# Fitting a helical minibinder to a lasso peptide biosynthesis B2 protein

A surface that mixes nonpolar and charged side chains poses a chemical problem: a binder must cover the oily groups without stranding the charges away from water or a partner. This site on the lasso peptide biosynthesis B2 protein from Actinomycetota is such a surface.

Target sequence: MKEVQQSWLLEMWKIKLGSCREALRLYARSGLALLRALLSPAAEMRRLEKRLSERQRSSEDIVLNRTGKWFALLDRLRLRPSCLTRSLALARVLREEGHDAHLVFGVRSDNGDMEGHCWVAVDGRPITEAPEDYRELRYG

Starting binder, 76 residues: SEREILEKGYDKVAEKLGKKEEERKKKKEEFLKKADEYYEFKKKGDEEFLKFVEDPENQAIINLADMLITLAKLKQ

All structures and effects on binding described here are computed, and none is measured. Each step is compared with the parent sequence, the best design so far.

1. Lysine in place of Tyr10, glutamine in place of Glu47 and alanine in place of Leu74 make predicted binding much weaker. The original residues touch target Met114, Arg78, and Met45 with Tyr139, respectively. The variant cannot be placed reliably, so lost packing and charge pairing are only plausible causes.

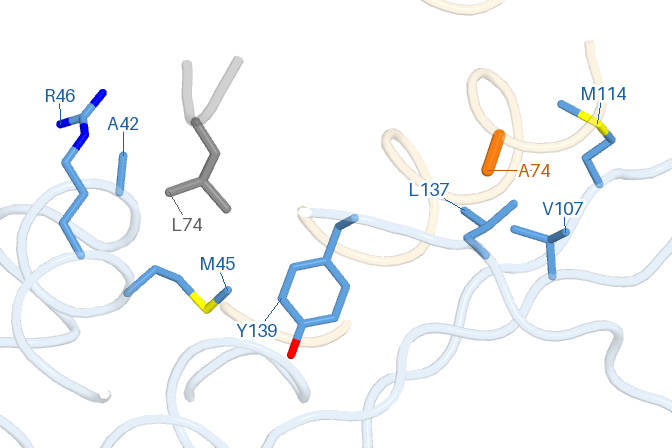
Alanine (orange) in place of Leu74 (gray), overlaid on the parent pose near target Met45 and Tyr139 (blue). These views use one predicted model apiece and draw its polar contacts as dashes; some don't hold up in repeat predictions, and the text doesn't count them.

2. Phenylalanine in place of Tyr10, glutamate in place of Lys43 and tyrosine in place of Thr70 bring a large predicted loss. Phe10 still meets target Met114, and position 43 has no lasting contact. Tyr70 trades target Ala42 for Met45, and its ring may be too bulky here.

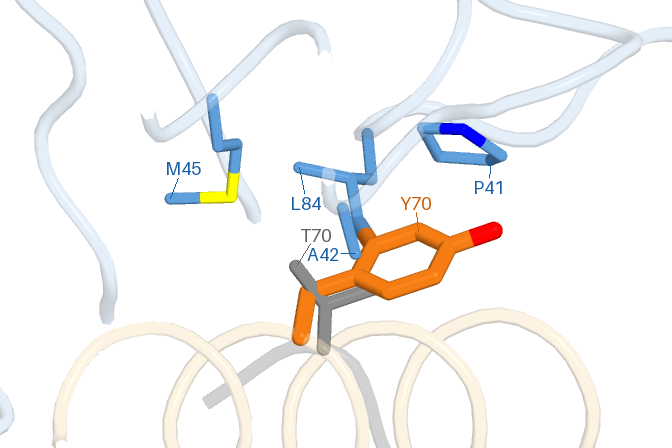
Tyrosine in place of Thr70, beside target Pro41, Ala42, Met45 and Leu84.

3. With leucine in place of Val53, glutamine in place of Asn63 and tyrosine in place of Leu74, the design comes out ahead in the prediction. Tyr74 keeps the packing against target Met45 and Tyr139, adds Arg46, and hydrogen-bonds to Glu49 and, through backbone, to Arg46. A ring with a polar tip suits this mixed patch, perhaps outweighing Leu53's scant contact and the hydrogen bond lost at position 63. This becomes the parent sequence.

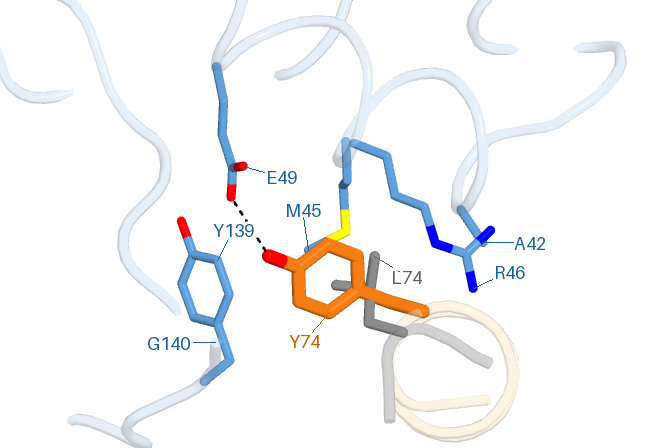
Tyrosine in place of Leu74, beside target Met45, Arg46, Glu49 and Tyr139.

4. Asparagine in place of Gln63, glutamate in place of Asp66 and glutamine in place of Lys75 are expected to enhance affinity. Asn63 recovers its hydrogen bond to the backbone of target Cys83. Glu66, one methylene longer than aspartate, restores a bond to target Ser82 that lapsed in step 3. Gln75 only grazes the target, making these bonds the likelier explanation. All three substitutions carry forward.

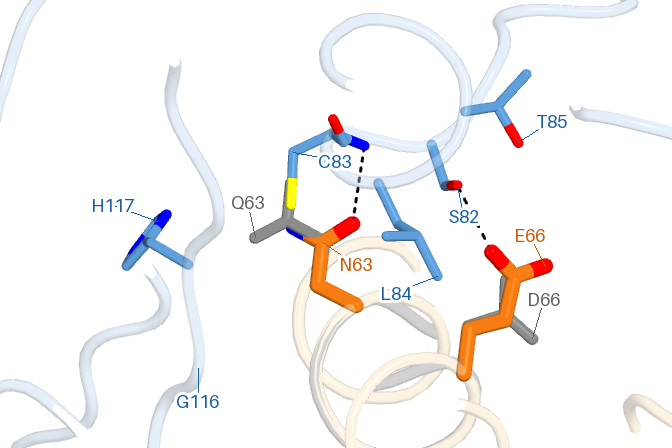
Asparagine in place of Gln63 and glutamate in place of Asp66, near target Ser82 and Cys83.

5. Leucine in place of Lys16, threonine in place of Met67 and tyrosine in place of Thr70 leave the design far behind in the prediction. Met67 spans target Phe105, Val107, Gly116 and Leu137, whereas the short threonine reaches only Phe105. Leu16 preserves a backbone hydrogen bond to target Arg135, so suspicion falls on Thr67 and again on Tyr70.

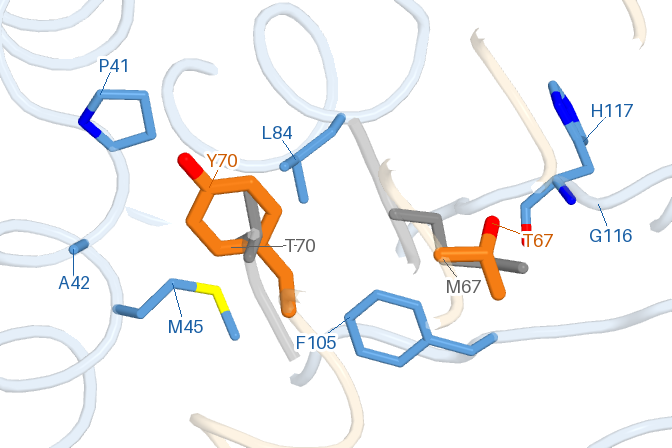
Threonine in place of Met67 and tyrosine in place of Thr70, near target Pro41, Leu84 and Phe105.

6. With lysine in place of Tyr10, phenylalanine in place of Val13 and alanine in place of Lys27, predicted binding is far weaker. No dependable complex emerges. Alanine cannot keep Lys27's salt bridge to target Asp113, and Lys10, as in step 1, replaces a ring that rested against target Met114.

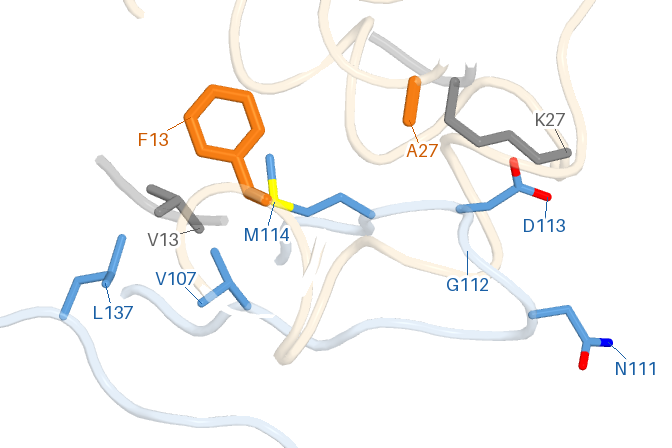
Phenylalanine in place of Val13 and alanine in place of Lys27, overlaid on the parent pose near target Val107, Asp113 and Met114.

7. Arginine in place of Val13, isoleucine in place of Glu54 and glutamate in place of Asn63 give a predicted loss. Arg13 retains the old packing, but target Arg78 loses its salt bridges to binder positions 47 and 54. Glu63 also drops the hydrogen bond to target Cys83, suggesting that polar pairing matters.

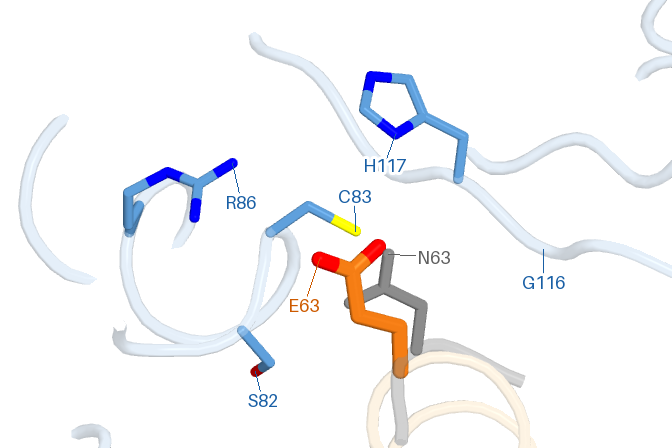
Glutamate in place of Asn63, beside target Ser82 and Cys83.

8. Methionine in place of Glu47, tryptophan in place of Glu54 and glutamine in place of Leu71 are expected to reduce affinity sharply. Both salt bridges to target Arg78 vanish, although Trp54 hydrogen-bonds to its backbone. Gln71 loses target Tyr139 and sets a polar amide against Phe105, probably a further cost.

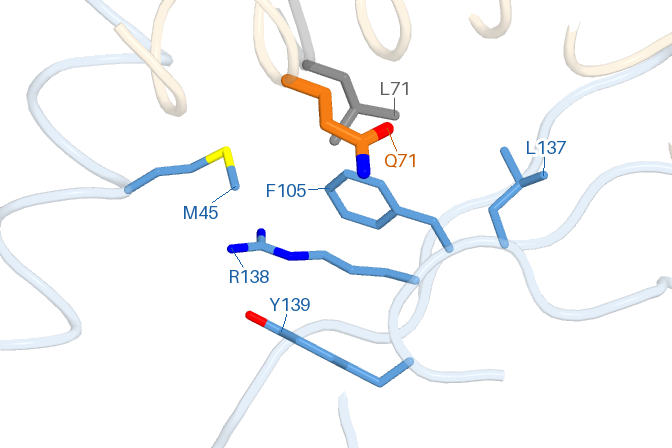
Glutamine in place of Leu71, near target Phe105 and Tyr139.

9. Phenylalanine in place of Val13, serine in place of Asn63 and leucine in place of Met67 greatly weaken predicted binding. Serine appears too short to bond with target Cys83. Branched Leu67 gives up target Val107 and Leu137, which flexible methionine reaches, and Phe13's new contact with that leucine evidently does not compensate.

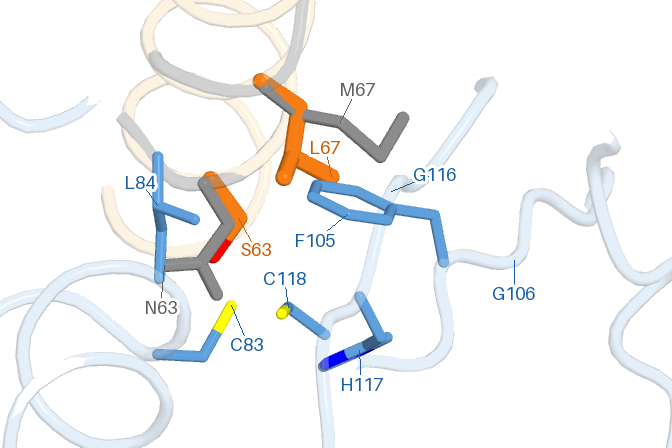
Leucine in place of Met67 and serine in place of Asn63, near target Cys83, Phe105 and Gly116.

10. Lysine in place of Leu17, arginine in place of Lys27 and lysine in place of Glu66 produce a large predicted loss. The variant's placement is uncertain. Leu17 lies against target Val107, Met114, Arg108 and Arg135, where a positive charge may be unwelcome, and Glu66's hydrogen bond is also at risk.

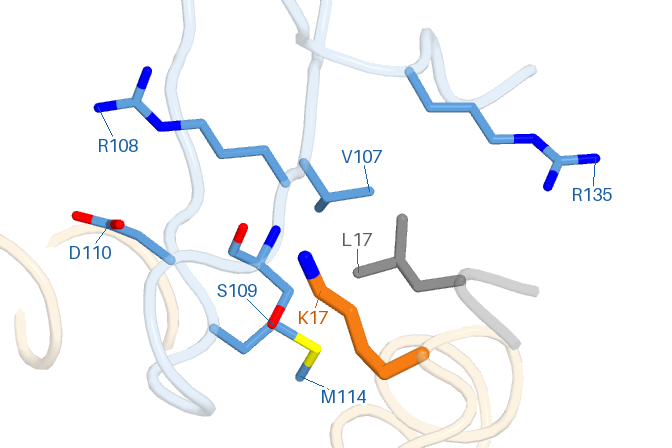
Lysine in place of Leu17, overlaid on the parent pose near target Val107, Arg108, Met114 and Arg135.

11. With aspartate in place of Gln59, methionine in place of Glu66 and leucine in place of Thr70, the design falls far behind in the prediction. The modelled complex is too uncertain to explain why. Methionine would be a poor hydrogen-bond partner for target Ser82, and leucine might crowd target Pro41, Ala42 and Leu84.

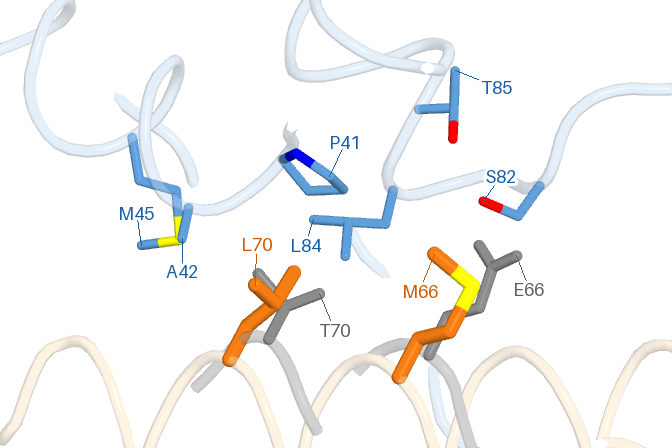
Leucine in place of Thr70 and methionine in place of Glu66, near target Pro41, Ser82 and Leu84.

12. Arginine in place of both Leu17 and Lys27, with valine in place of Leu71, makes predicted binding much weaker. The binder shifts, and Arg17 finds no steady partner. Arg27 still pairs with target Asp113 and Val71 retains its aromatic neighbors, which points toward position 17 without isolating it.

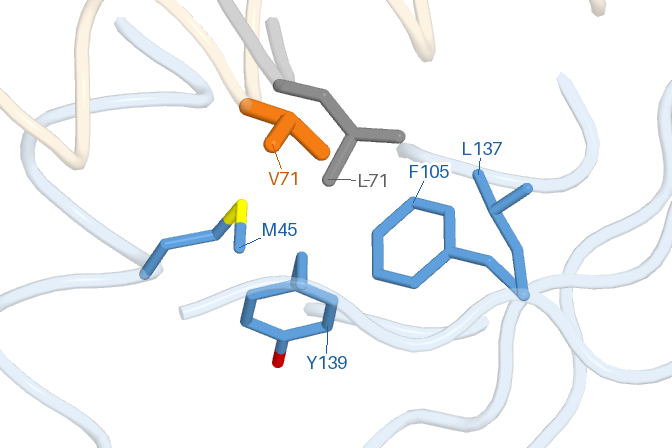
Valine in place of Leu71, beside target Phe105 and Tyr139.

13. Glutamate in place of Leu17, methionine in place of Glu47 and aspartate in place of Asn63 are expected to reduce affinity. Glu17 gains a salt bridge to target Arg135 but leaves Val107, while Met47 abandons target Arg78. Asp63 lacks asparagine's amide donor, which may explain its missing bond to target Cys83.

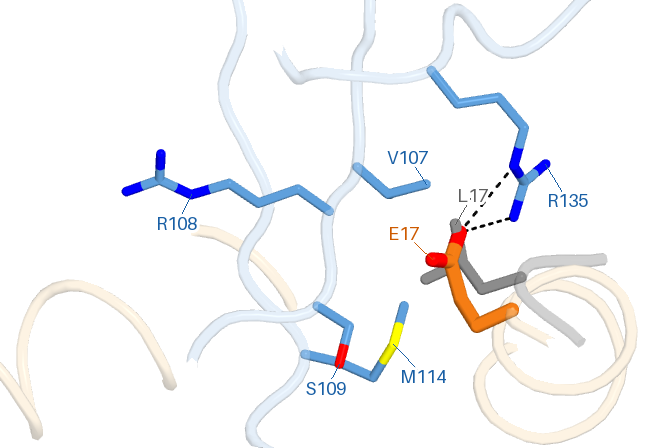
Glutamate in place of Leu17, near target Val107, Met114 and Arg135.

14. Isoleucine in place of Val13, arginine in place of Glu54 and phenylalanine in place of Leu64 leave predicted binding about level. Both nonpolar replacements keep their contacts. Target Arg78 loses its salt bridges, but Arg54 makes hydrogen bonds involving backbone with target Leu77 and Arg78, possibly offsetting that cost. The parent sequence stays.

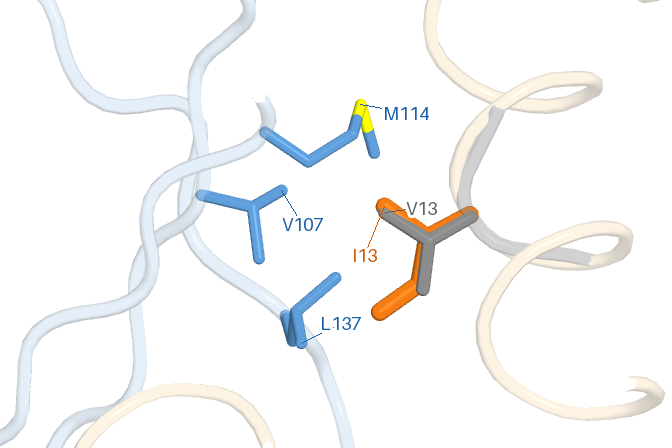
Isoleucine in place of Val13, near target Val107, Met114 and Leu137.

15. With tyrosine in place of Lys19, asparagine in place of Glu47 and phenylalanine in place of Leu71, the design comes out behind in the prediction. Both rings add packing, Tyr19 against target Ser109 and Met114, and Phe71 against target Leu137. The cost may lie in Glu47's lost salt bridge or Met67's separation from target Val107.

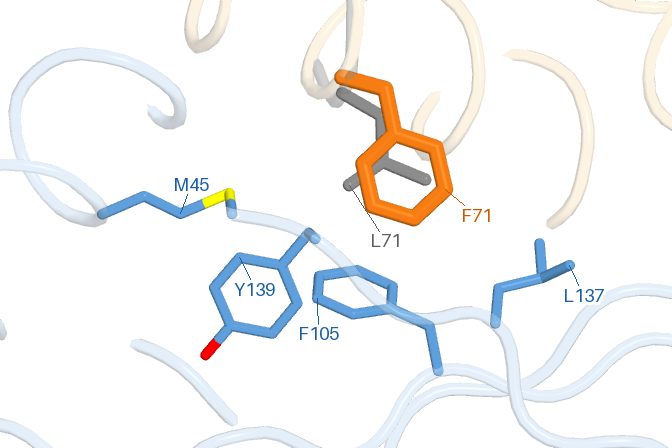
Phenylalanine in place of Leu71, beside target Phe105, Leu137 and Tyr139.

16. Phenylalanine in place of Leu50, isoleucine in place of Glu66 and valine in place of Tyr74 bring a steep predicted loss. Phe50 keeps its neighbors, but Ile66 cannot hydrogen-bond to target Ser82. Val74 loses target Tyr139 and the bonds to Arg46 and Glu49, supporting the interpretation of step 3.

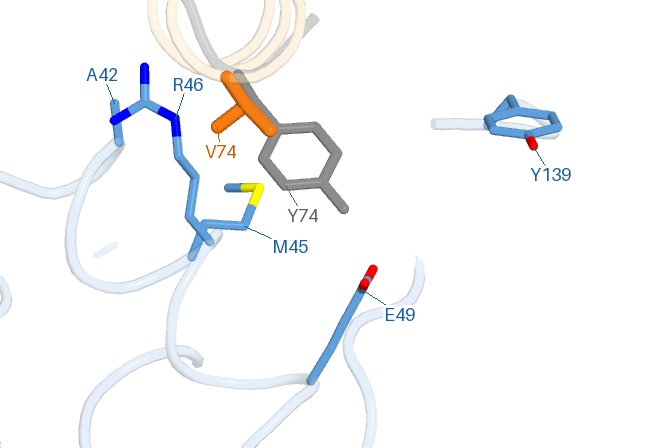
Valine in place of Tyr74, near target Met45, Arg46, Glu49 and Tyr139.

17. Threonine in place of Leu50, isoleucine in place of Leu53 and valine in place of Glu66 weaken predicted binding. Ile53 still touches target Leu79, but the smaller Thr50 does not. Val66 forfeits the hydrogen bond to target Ser82, so either loss could contribute.

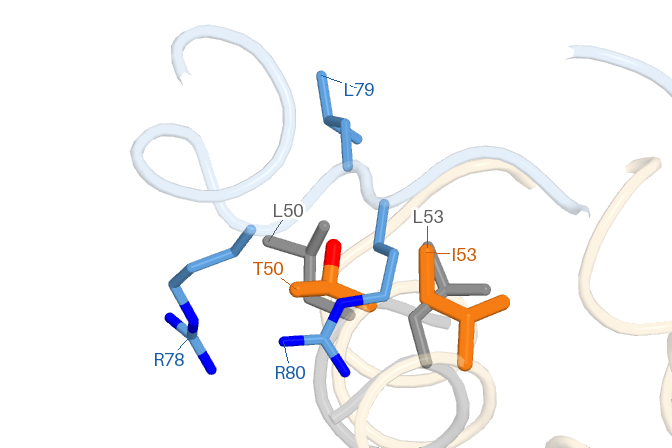
Isoleucine in place of Leu53 and threonine in place of Leu50, near target Arg78 and Leu79.

The best design overall is the parent sequence from step 4: SEREILEKGYDKVAEKLGKKEEERKKKKEEFLKKADEYYEFKKKGDEEFLKFLEDPENQAIINLAEMLITLAKYQQ

It differs from the start by Leu53, Glu66, Tyr74 and Gln75. Its predicted binding is far stronger, and its interface is modelled with confidence.

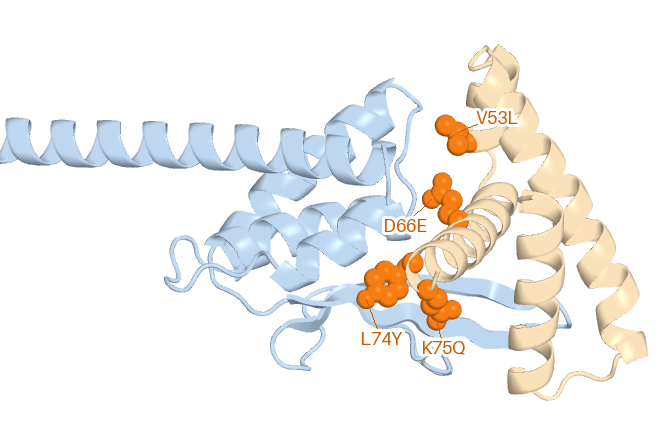
The final complex, with the target pale blue, the binder pale orange and side chains changed from the start as orange spheres.

Because substitutions always come in groups, preferences at single positions remain inferences. The predictions favor an interface centered on the binder's fourth helix. There, Asn63 offers an amide to the backbone of target Cys83, and Glu66 extends a carboxylate to target Ser82. Flexible Met67 and nonpolar Leu71 cover target Phe105, compact Thr70 fits beside target Pro41, and Tyr74 combines aromatic packing with a hydrogen bond to target Glu49.

Elsewhere, they favor hydrophobic packing from binder Tyr10, Val13 and Leu17 around target Met114, a positive residue at binder position 27 for target Asp113, and leucines at 50 and 53 against target Leu79. Binder glutamates at 47 and 54 suit target Arg78, although backbone hydrogen bonding may substitute. The predictions disfavor designs with charge at binder positions 10, 17 or 63, bulk at 70, a nonpolar residue at 66, or shorter side chains at 67 and 74.